Refining a nanobody against a DRBM domain-containing protein

The target is a DRBM domain-containing protein from the leotiomyceta fungi, possibly a single domain of a longer chain.

Target sequence: MAYKSSSSSSSKQAAPATPWQDRLKQTCRELQVQEPTFQLVSDRRGGRTAWSSKVTVYGTELSARFWYDGKNTNNAKEDAAEVALTWLNSGASSPSTSRGGW

Starting nanobody: EVQLVESGGGLVQPGGSLRLSCAASDYPLSRWNTGWYRQAPGKGREFVAAILVNGLTHYADSVKGRFTISRDNSKNTVYLQMNSLRAEDTAVYYCAAFDLLAPGLDYWGQGTQVTVSS

A model of the two together, with the target as the first chain:
């Protein structure tokens, strides 16, 4: 049985859509940079656990915008991937320089 | 609609240099990721270099240290400075503008021929 790697859905269940993660991965491949690395993070409040995600792209760690319940951790990764693509597409410079001498 | 025009190609001896230009009309390249790609006869199109809207640059391993991509927003032009040219750099070079948030909306130039012959 096939399943999506980081979302770890139950077997035989339809795989969740991952358009933002797929696009970010393809972008990194096309630019010959290291593939994105996702890290789920959790925060416990009042007996419930909320989940978000970080993603590392170009050595920069970016955080998803929102927190999700444990049934929707794939949405946390999609959120983080969209943030990363938006950051790559923005005019913001890296934290260390306004324009790289790359 | 974005129109991209490459220029600066030509014939050069090994070890020589060329600077390619990619100019856009009526559209600011500072708001697009811009890349250079090349296609040699009988081969697929391959990535050469990119400059992203956020200022990051990246290069294919085969050109790193020899080629430099840059952007001059005042001239709405992206450049590819190619130094220490080799026969294997011979190809048609294409400029492309792309939006990572809207896949499938890439714009491509017509290509400019670079020939490195001994």
């Amino acid at each position: 049985m096939a399943y999506k790697s980081s979302s770890s859905s139950s077997s035989k269940q339809a795989a969740p859509a991952t358009p933002w993660q797929d696009r970010l991965k393809q972008t990194c491949r096309e630019l010959q940079v290291q593939e994105p690395t996702f890290q789920l993070v959790s925060d416990r409040r009042g007996g419930r656990t909320a989940w978000s995600s970080k993603v590392t792209v170009y050595g920069t760690e970016l955080s998803a915008r929102f927190w999700y319940d444990g049934k929707n951790t794939n949405n946390a990764k999609e959120d983080a991937a969209e943030v990363a693509l938006t950051w790559l597409n923005s005019g913001a410079s890296s934290p260390s320089t306004s324009r790289g001498g790359w | 609609e974005v129109q991209l025009v490459e220029s600066g190609g030509g014939l050069v001896q090994p070890g020589g240099s060329l600077r390619l230009s990619c100019a856009a009309s009526d559209y600011p390249l500072s708001r697009w990721n811009t890349g250079w790609y090349r296609q040699a006869p009988g081969k697929g199109r391959e990535f050469v270099a990119a400059i992203l809207v956020n200022g990051l640059t990246h290069y294919a391993d085969s050109v790193k240290g020899r080629f430099t991509i840059s952007r001059d927003n005042s001239k709405n032009t992206v450049y590819l400075q190619m130094n220490s040219l080799r026969a294997e750099d011979t190809a048609v070079y294409y400029c492309a503008a792309f939006d990572l948030l809207a896949p499938g909306l890439d714009y491509w130039g017509q290509g400019t021929q670079v020939t490195v012959s001994s």

The site spans a helical stretch from Trp20 to Leu31, another from Leu85 to Asn89, and nearby loop residues including Val33 and Tyr58. The nanobody meets it mainly through its binding loops, CDR1 to CDR3, and is numbered sequentially along its chain. All structures, and all verdicts on binding, are computed rather than measured. Each design alters the best binder so far, called the incumbent, and is compared with it.

Aspartate in place of Asn54 (CDR2), with asparagine in place of Asp99 (CDR3), shifts predicted binding unfavorably. No reliable pose emerges. In the incumbent, Asn54 hydrogen-bonds to the backbone of target Trp87, and Asp99 to target Asn89. Aspartate lacks the amide's hydrogen-bond donor, which may matter at position 54, but the two changes are not separated.

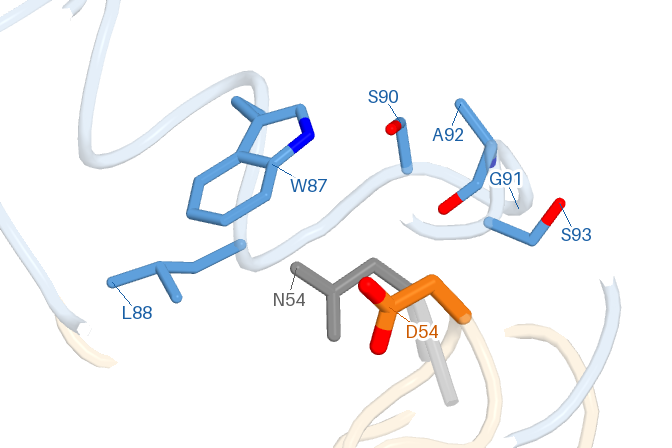
Aspartate in place of Asn54, laid onto the earlier pose near target Trp87, Leu88 and Ser90, with the old side chain gray, the new one orange and target residues blue. Only one of the repeated predictions is pictured each time, with dashes for its possible hydrogen bonds; the text follows the consensus of the predictions, so the two can differ.

Isoleucine in place of Leu52 and tyrosine in place of His58, both in CDR2, make a looser predicted binder. Leu52 rests against target Leu31 and Leu88, while His58 hydrogen-bonds to the backbone of target Leu31 and Gln32. The variant cannot be placed with confidence, so what the new side chains do is unknown.

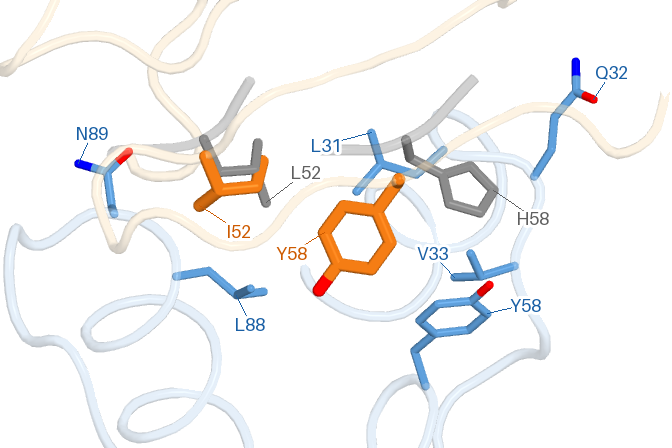
Isoleucine in place of Leu52 and tyrosine in place of His58, with target Leu31, Val33, Tyr58 and Leu88.

Carrying phenylalanine in place of His58, the binder is predicted to outperform the incumbent by a wide margin. The histidine's hydrogen bonds disappear, and the new ring lies against target Leu31, Val33 and Tyr58. The binder's neighboring Thr57 gains a backbone hydrogen bond to that tyrosine. This largely nonpolar patch seems to value a hydrophobic ring above polar bonds. The design becomes the incumbent.

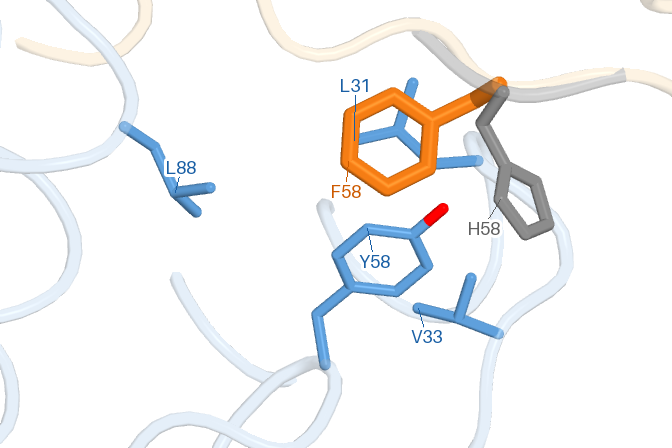
Phenylalanine in place of His58, with the old binder laid onto the new pose, beside target Leu31, Val33 and Tyr58.

With threonine in place of both Asn33 (CDR1) and Leu101 (CDR3), computed binding falls far below the incumbent's. Position 33 loses its hydrogen bond to target Asn89 and hardly reaches it. Position 101 keeps target Leu85 and Asn89 but lets go of Trp20 and Thr86. Either loss could contribute.

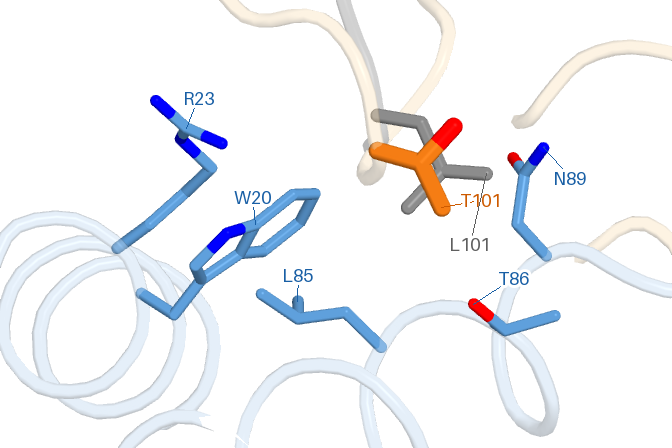
Threonine in place of Leu101, with target Trp20, Leu85, Thr86 and Asn89.

For valine in place of Leu56 (CDR2) and tyrosine in place of Pro103 (CDR3), the prediction is much worse. Leu56 ordinarily touches target Tyr58 and Trp87, and Pro103 touches target Arg23. Shortening one and enlarging the other leaves no dependable pose from which to tell their effects apart.

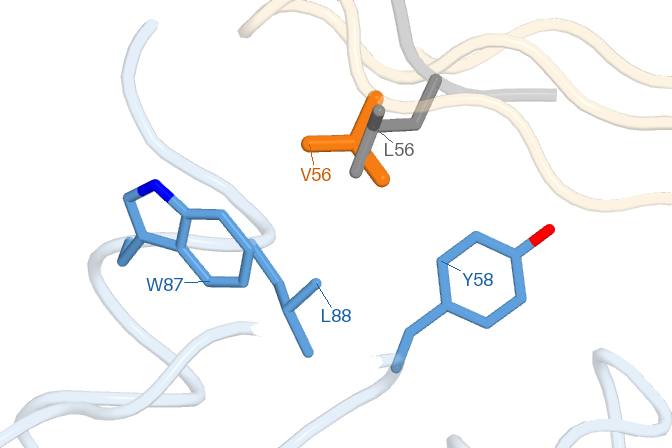
Valine in place of Leu56, with target Tyr58, Trp87 and Leu88.

Asparagine in place of Asp99, with glutamate in place of Ala102 in the same loop, shifts predicted binding favorably. Asn99 keeps the hydrogen bond to target Asn89, adds one to the backbone of Ser93 and contacts Pro95. Glu102 also reaches Pro95, whereas alanine had no steady partner, and the binder's Arg31 pairs its backbone with that of Ser93. The gain plausibly comes from engaging the target's tail beyond the helix. Both changes are carried forward, and Asn99's presence here casts suspicion on Asp54 in the first design.

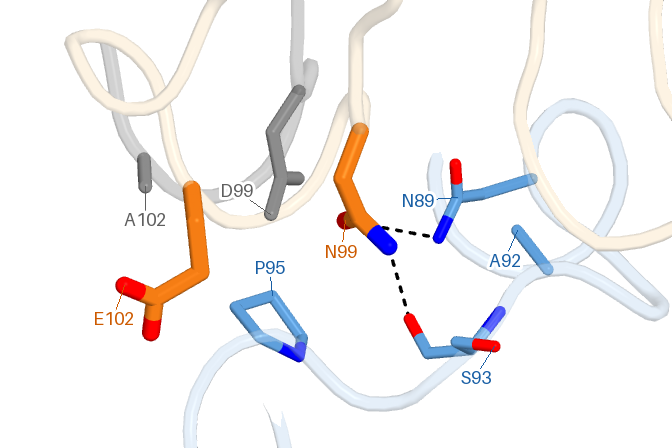
Asparagine in place of Asp99 and glutamate in place of Ala102, with target Asn89, Ser93 and Pro95.

Isoleucine in place of Ala50 (CDR2) makes a far looser predicted binder. Alanine only grazes target Leu31; isoleucine packs against it, but binder Thr57 loses its bond to target Tyr58. The added bulk may displace the loop, so that an extra hydrophobic contact costs more than it returns.

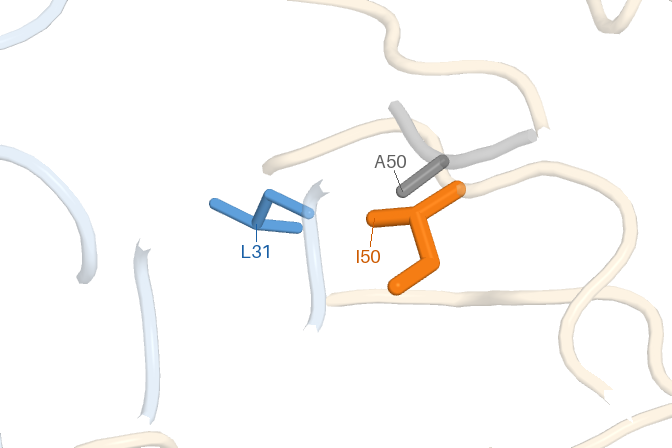
Isoleucine in place of Ala50, beside target Leu31.

Carrying tyrosine in place of Asn99, the binder is expected to roughly match the incumbent. The ring trades asparagine's hydrogen bonds for packing against target Asn89 and the stretch from Ala92 to Pro95, while the next three binder residues each lose a contact. Gains and losses appear to cancel, and Asn99 stays.

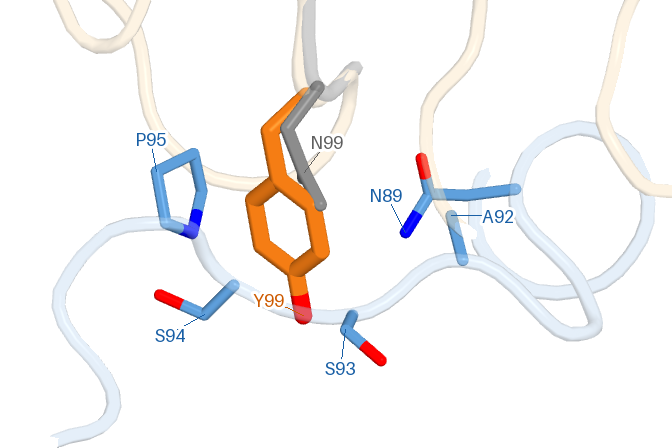
Tyrosine in place of Asn99, with target Asn89 and Ala92 through Pro95.

With glycine in place of Asn54 and phenylalanine in place of Leu100 (CDR3), the binder badly underperforms in the prediction. Glycine gives up the hydrogen bonds to the backbone of target Trp87 and Leu88. Phenylalanine retains leucine's packing against target Thr27, Leu85, Leu88 and Asn89, but the backbone bond to Arg23 goes. The pose shifts, and either change could be responsible.

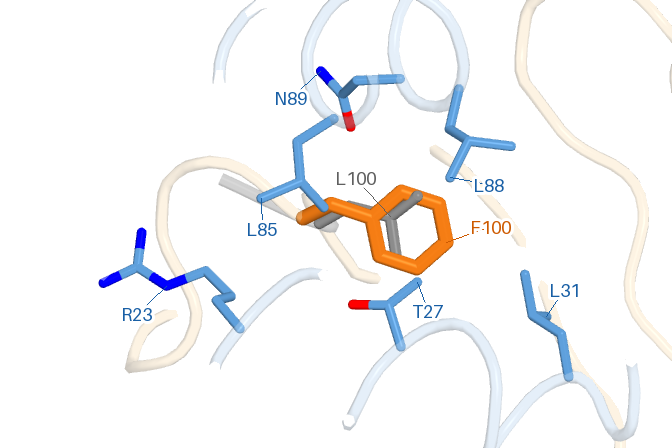
Phenylalanine in place of Leu100, with target Arg23, Thr27, Leu85, Leu88 and Asn89.

The computed verdict on tyrosine in place of Arg31 (CDR1) is worse. The backbone bond to target Ser93 vanishes, and tyrosine finds no steady partner. Since arginine's contact ran through its backbone, the effect is probably indirect, perhaps through loop shape.

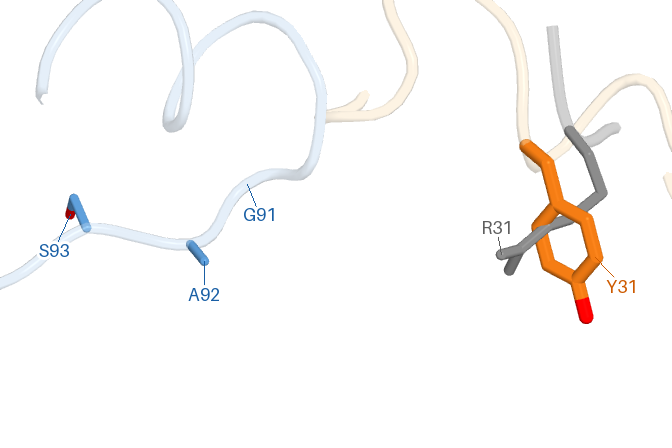
Tyrosine in place of Arg31, near target Gly91, Ala92 and Ser93.

Tryptophan in place of Tyr27 and arginine in place of Asn33, both in CDR1, lower predicted binding sharply. Neither ring at position 27 holds steady contact with the target. Arginine lies against target Asn89 without the former hydrogen bond, and the pose moves. Both replacements of Asn33 lose this bond, which suggests that it matters, though neither is tested alone.

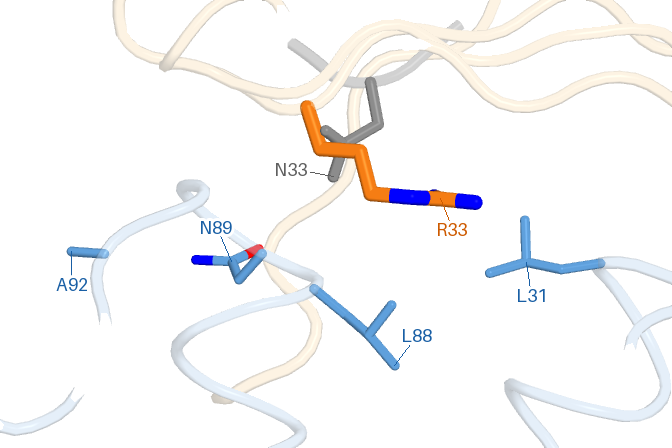
Arginine in place of Asn33, with target Leu31, Leu88, Asn89 and Ala92.

Lysine in place of Asn99 yields a much looser binder in the model. It scarcely meets target Asn89 and loses Ser93 and Pro95, and the Ser93 bond from binder Arg31 goes too. Unlike tyrosine, this flexible, charged side chain seems to offer no packing in exchange for the lost bonds.

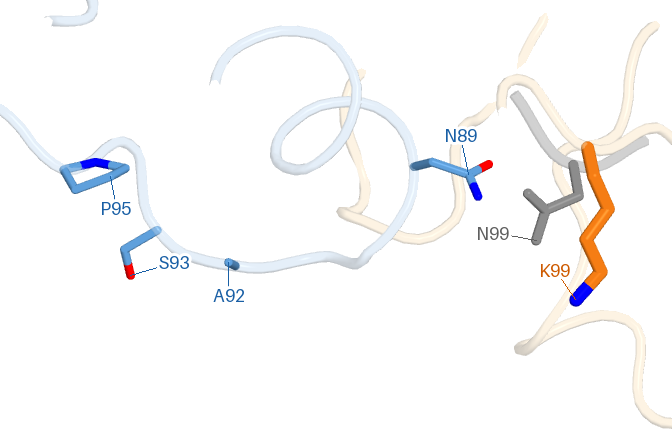
Lysine in place of Asn99, with target Asn89, Ser93 and Pro95.

Carrying asparagine in place of Tyr27 and valine in place of Phe58, the binder is predicted to trail the incumbent. Position 27 still has no steady partner. Valine touches the same target Leu31, Val33 and Tyr58, but the pose shifts and contacts with target Gly91 to Ser93 are lost. Valine may fill the patch less well, although the other change could also contribute.

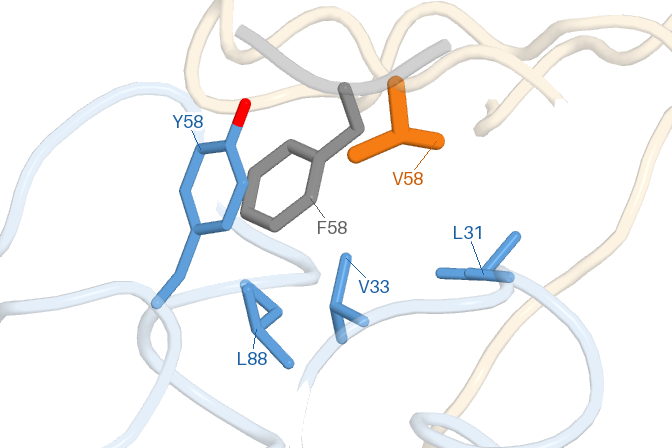
Valine in place of Phe58, with target Leu31, Val33 and Tyr58.

With isoleucine in place of Val53 (CDR2) and threonine in place of Leu101, computed binding declines. Position 53 moves from target Gly91 and Ala92 to Asn89 and Ser90, and the binder's bonds to Ser93 break. Threonine keeps leucine's partners and even adds a hydrogen bond to Asn89. The contacts thus point toward the larger residue at 53, without isolating it.

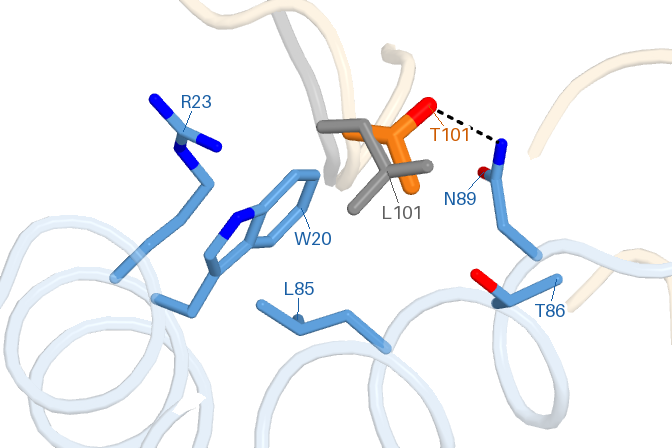
Threonine in place of Leu101, with the old binder laid onto the new pose, beside target Trp20, Leu85 and Asn89.

For valine in place of Leu52 and lysine in place of Phe58, the prediction is far worse. No trustworthy pose results. Valine has less reach toward target Leu88, and lysine brings a charge to the nonpolar patch around target Leu31 and Val33, so both are plausible liabilities.

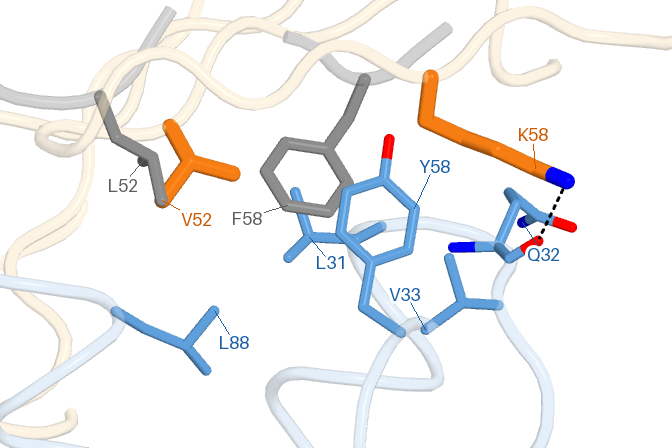
Valine in place of Leu52 and lysine in place of Phe58, with target Leu31, Val33, Tyr58 and Leu88.

Alanine in place of Val53 and phenylalanine in place of Tyr59, both in CDR2, raise predicted binding. Alanine preserves the contacts with target Gly91 and Ala92, and adjacent Asn54 gains a backbone bond to target Ser90. Phe59 just brushes target Leu31 and Gln32, where tyrosine had no steady contact. A smaller residue at 53 may let the backbones approach, but the credit belongs to the pair, which joins the incumbent.

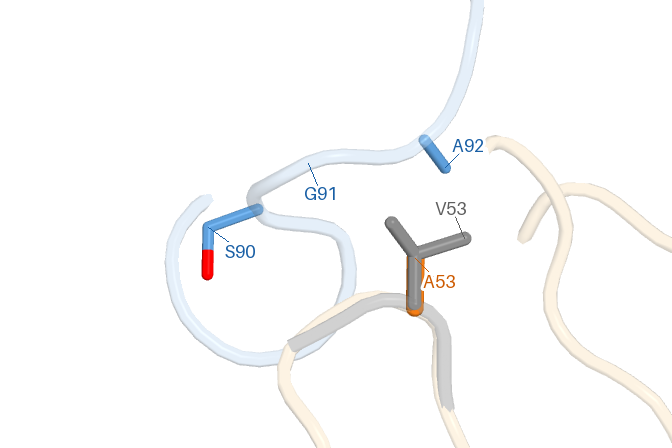
Alanine in place of Val53, with target Ser90, Gly91 and Ala92.

Alanine in place of Pro103 makes a binder predicted to be about as tight as the incumbent. Packing against target Arg23 fades to a slight touch, which suggests that this contact contributes little. Proline is retained.

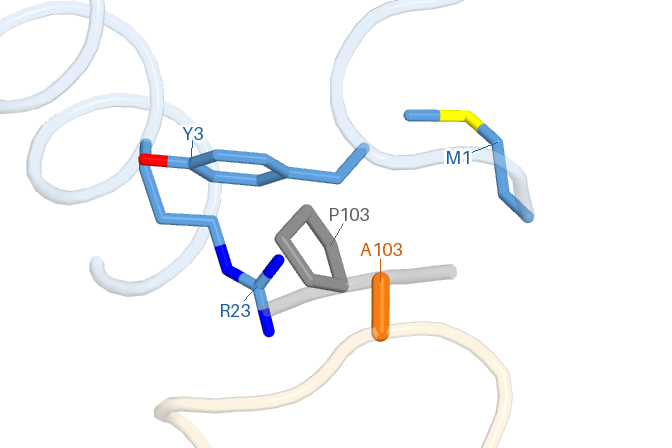
Alanine in place of Pro103, with target Met1, Tyr3 and Arg23.

Carrying tyrosine in place of Phe58 and arginine in place of Glu102, the binder is predicted to fall far short of the incumbent. Both positions keep their partners, yet binder Leu56 and Thr57 lose target Tyr58, and binder Leu100 loses its bond to target Arg23. The added hydroxyl may disturb CDR2, or the reversed charge may unsettle CDR3.

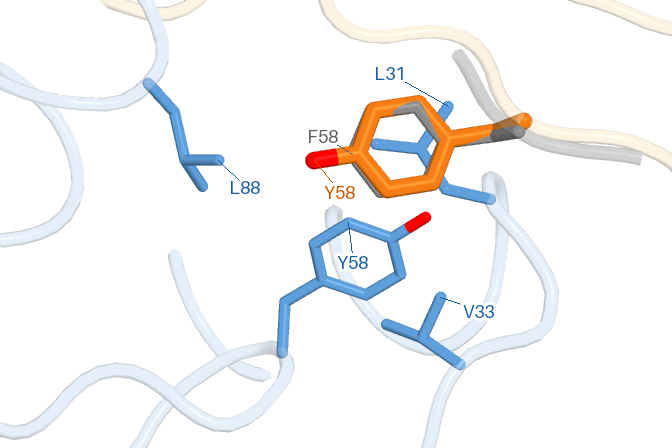
Tyrosine in place of Phe58, with target Leu31, Val33 and Tyr58.

The best design overall carries Ala53, Phe58, Phe59, Asn99 and Glu102. It has a confidently modelled interface and is predicted to bind far better than the starting nanobody.

Final sequence: EVQLVESGGGLVQPGGSLRLSCAASDYPLSRWNTGWYRQAPGKGREFVAAILANGLTFFADSVKGRFTISRDNSKNTVYLQMNSLRAEDTAVYYCAAFNLLEPGLDYWGQGTQVTVSS

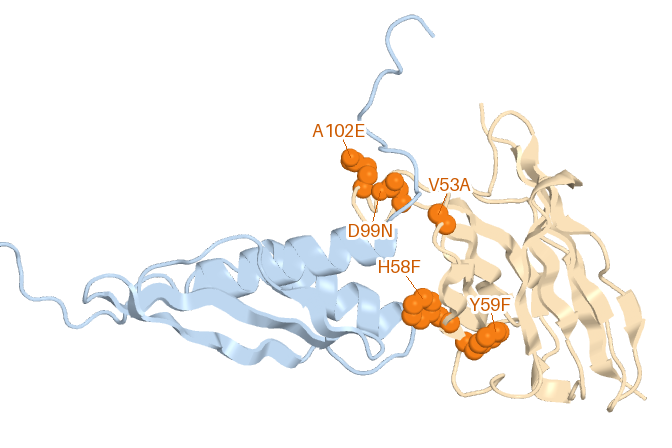
The final complex, with the target pale blue, the binder pale orange and side chains that differ from the start as orange spheres.

Against this target, the predictions favor hydrophobic packing flanked by neutral hydrogen-bonding groups. The clearest preference is phenylalanine at binder position 58, covering target Leu31, Val33 and Tyr58. Binder leucines at 52, 56, 100 and 101 cover target Leu88, Trp87, Leu85 and Trp20, while asparagines at 33, 54 and 99 bond to target Asn89 and the backbone around it. The predictions also favor holding the target's tail from Gly91 to Pro95, as the design with Arg31, a small residue at 53 and Glu102 does. Tyrosine is tolerated at 99 and alanine at 103.

Changes tested alone argue against isoleucine's bulk at 50, tyrosine at 31 and lysine at 99. Paired changes warn, less firmly, against replacing the interface leucines, Asn33 or Asn54, enlarging position 53, placing arginine at 102, or putting a smaller, polar or charged side chain at 58.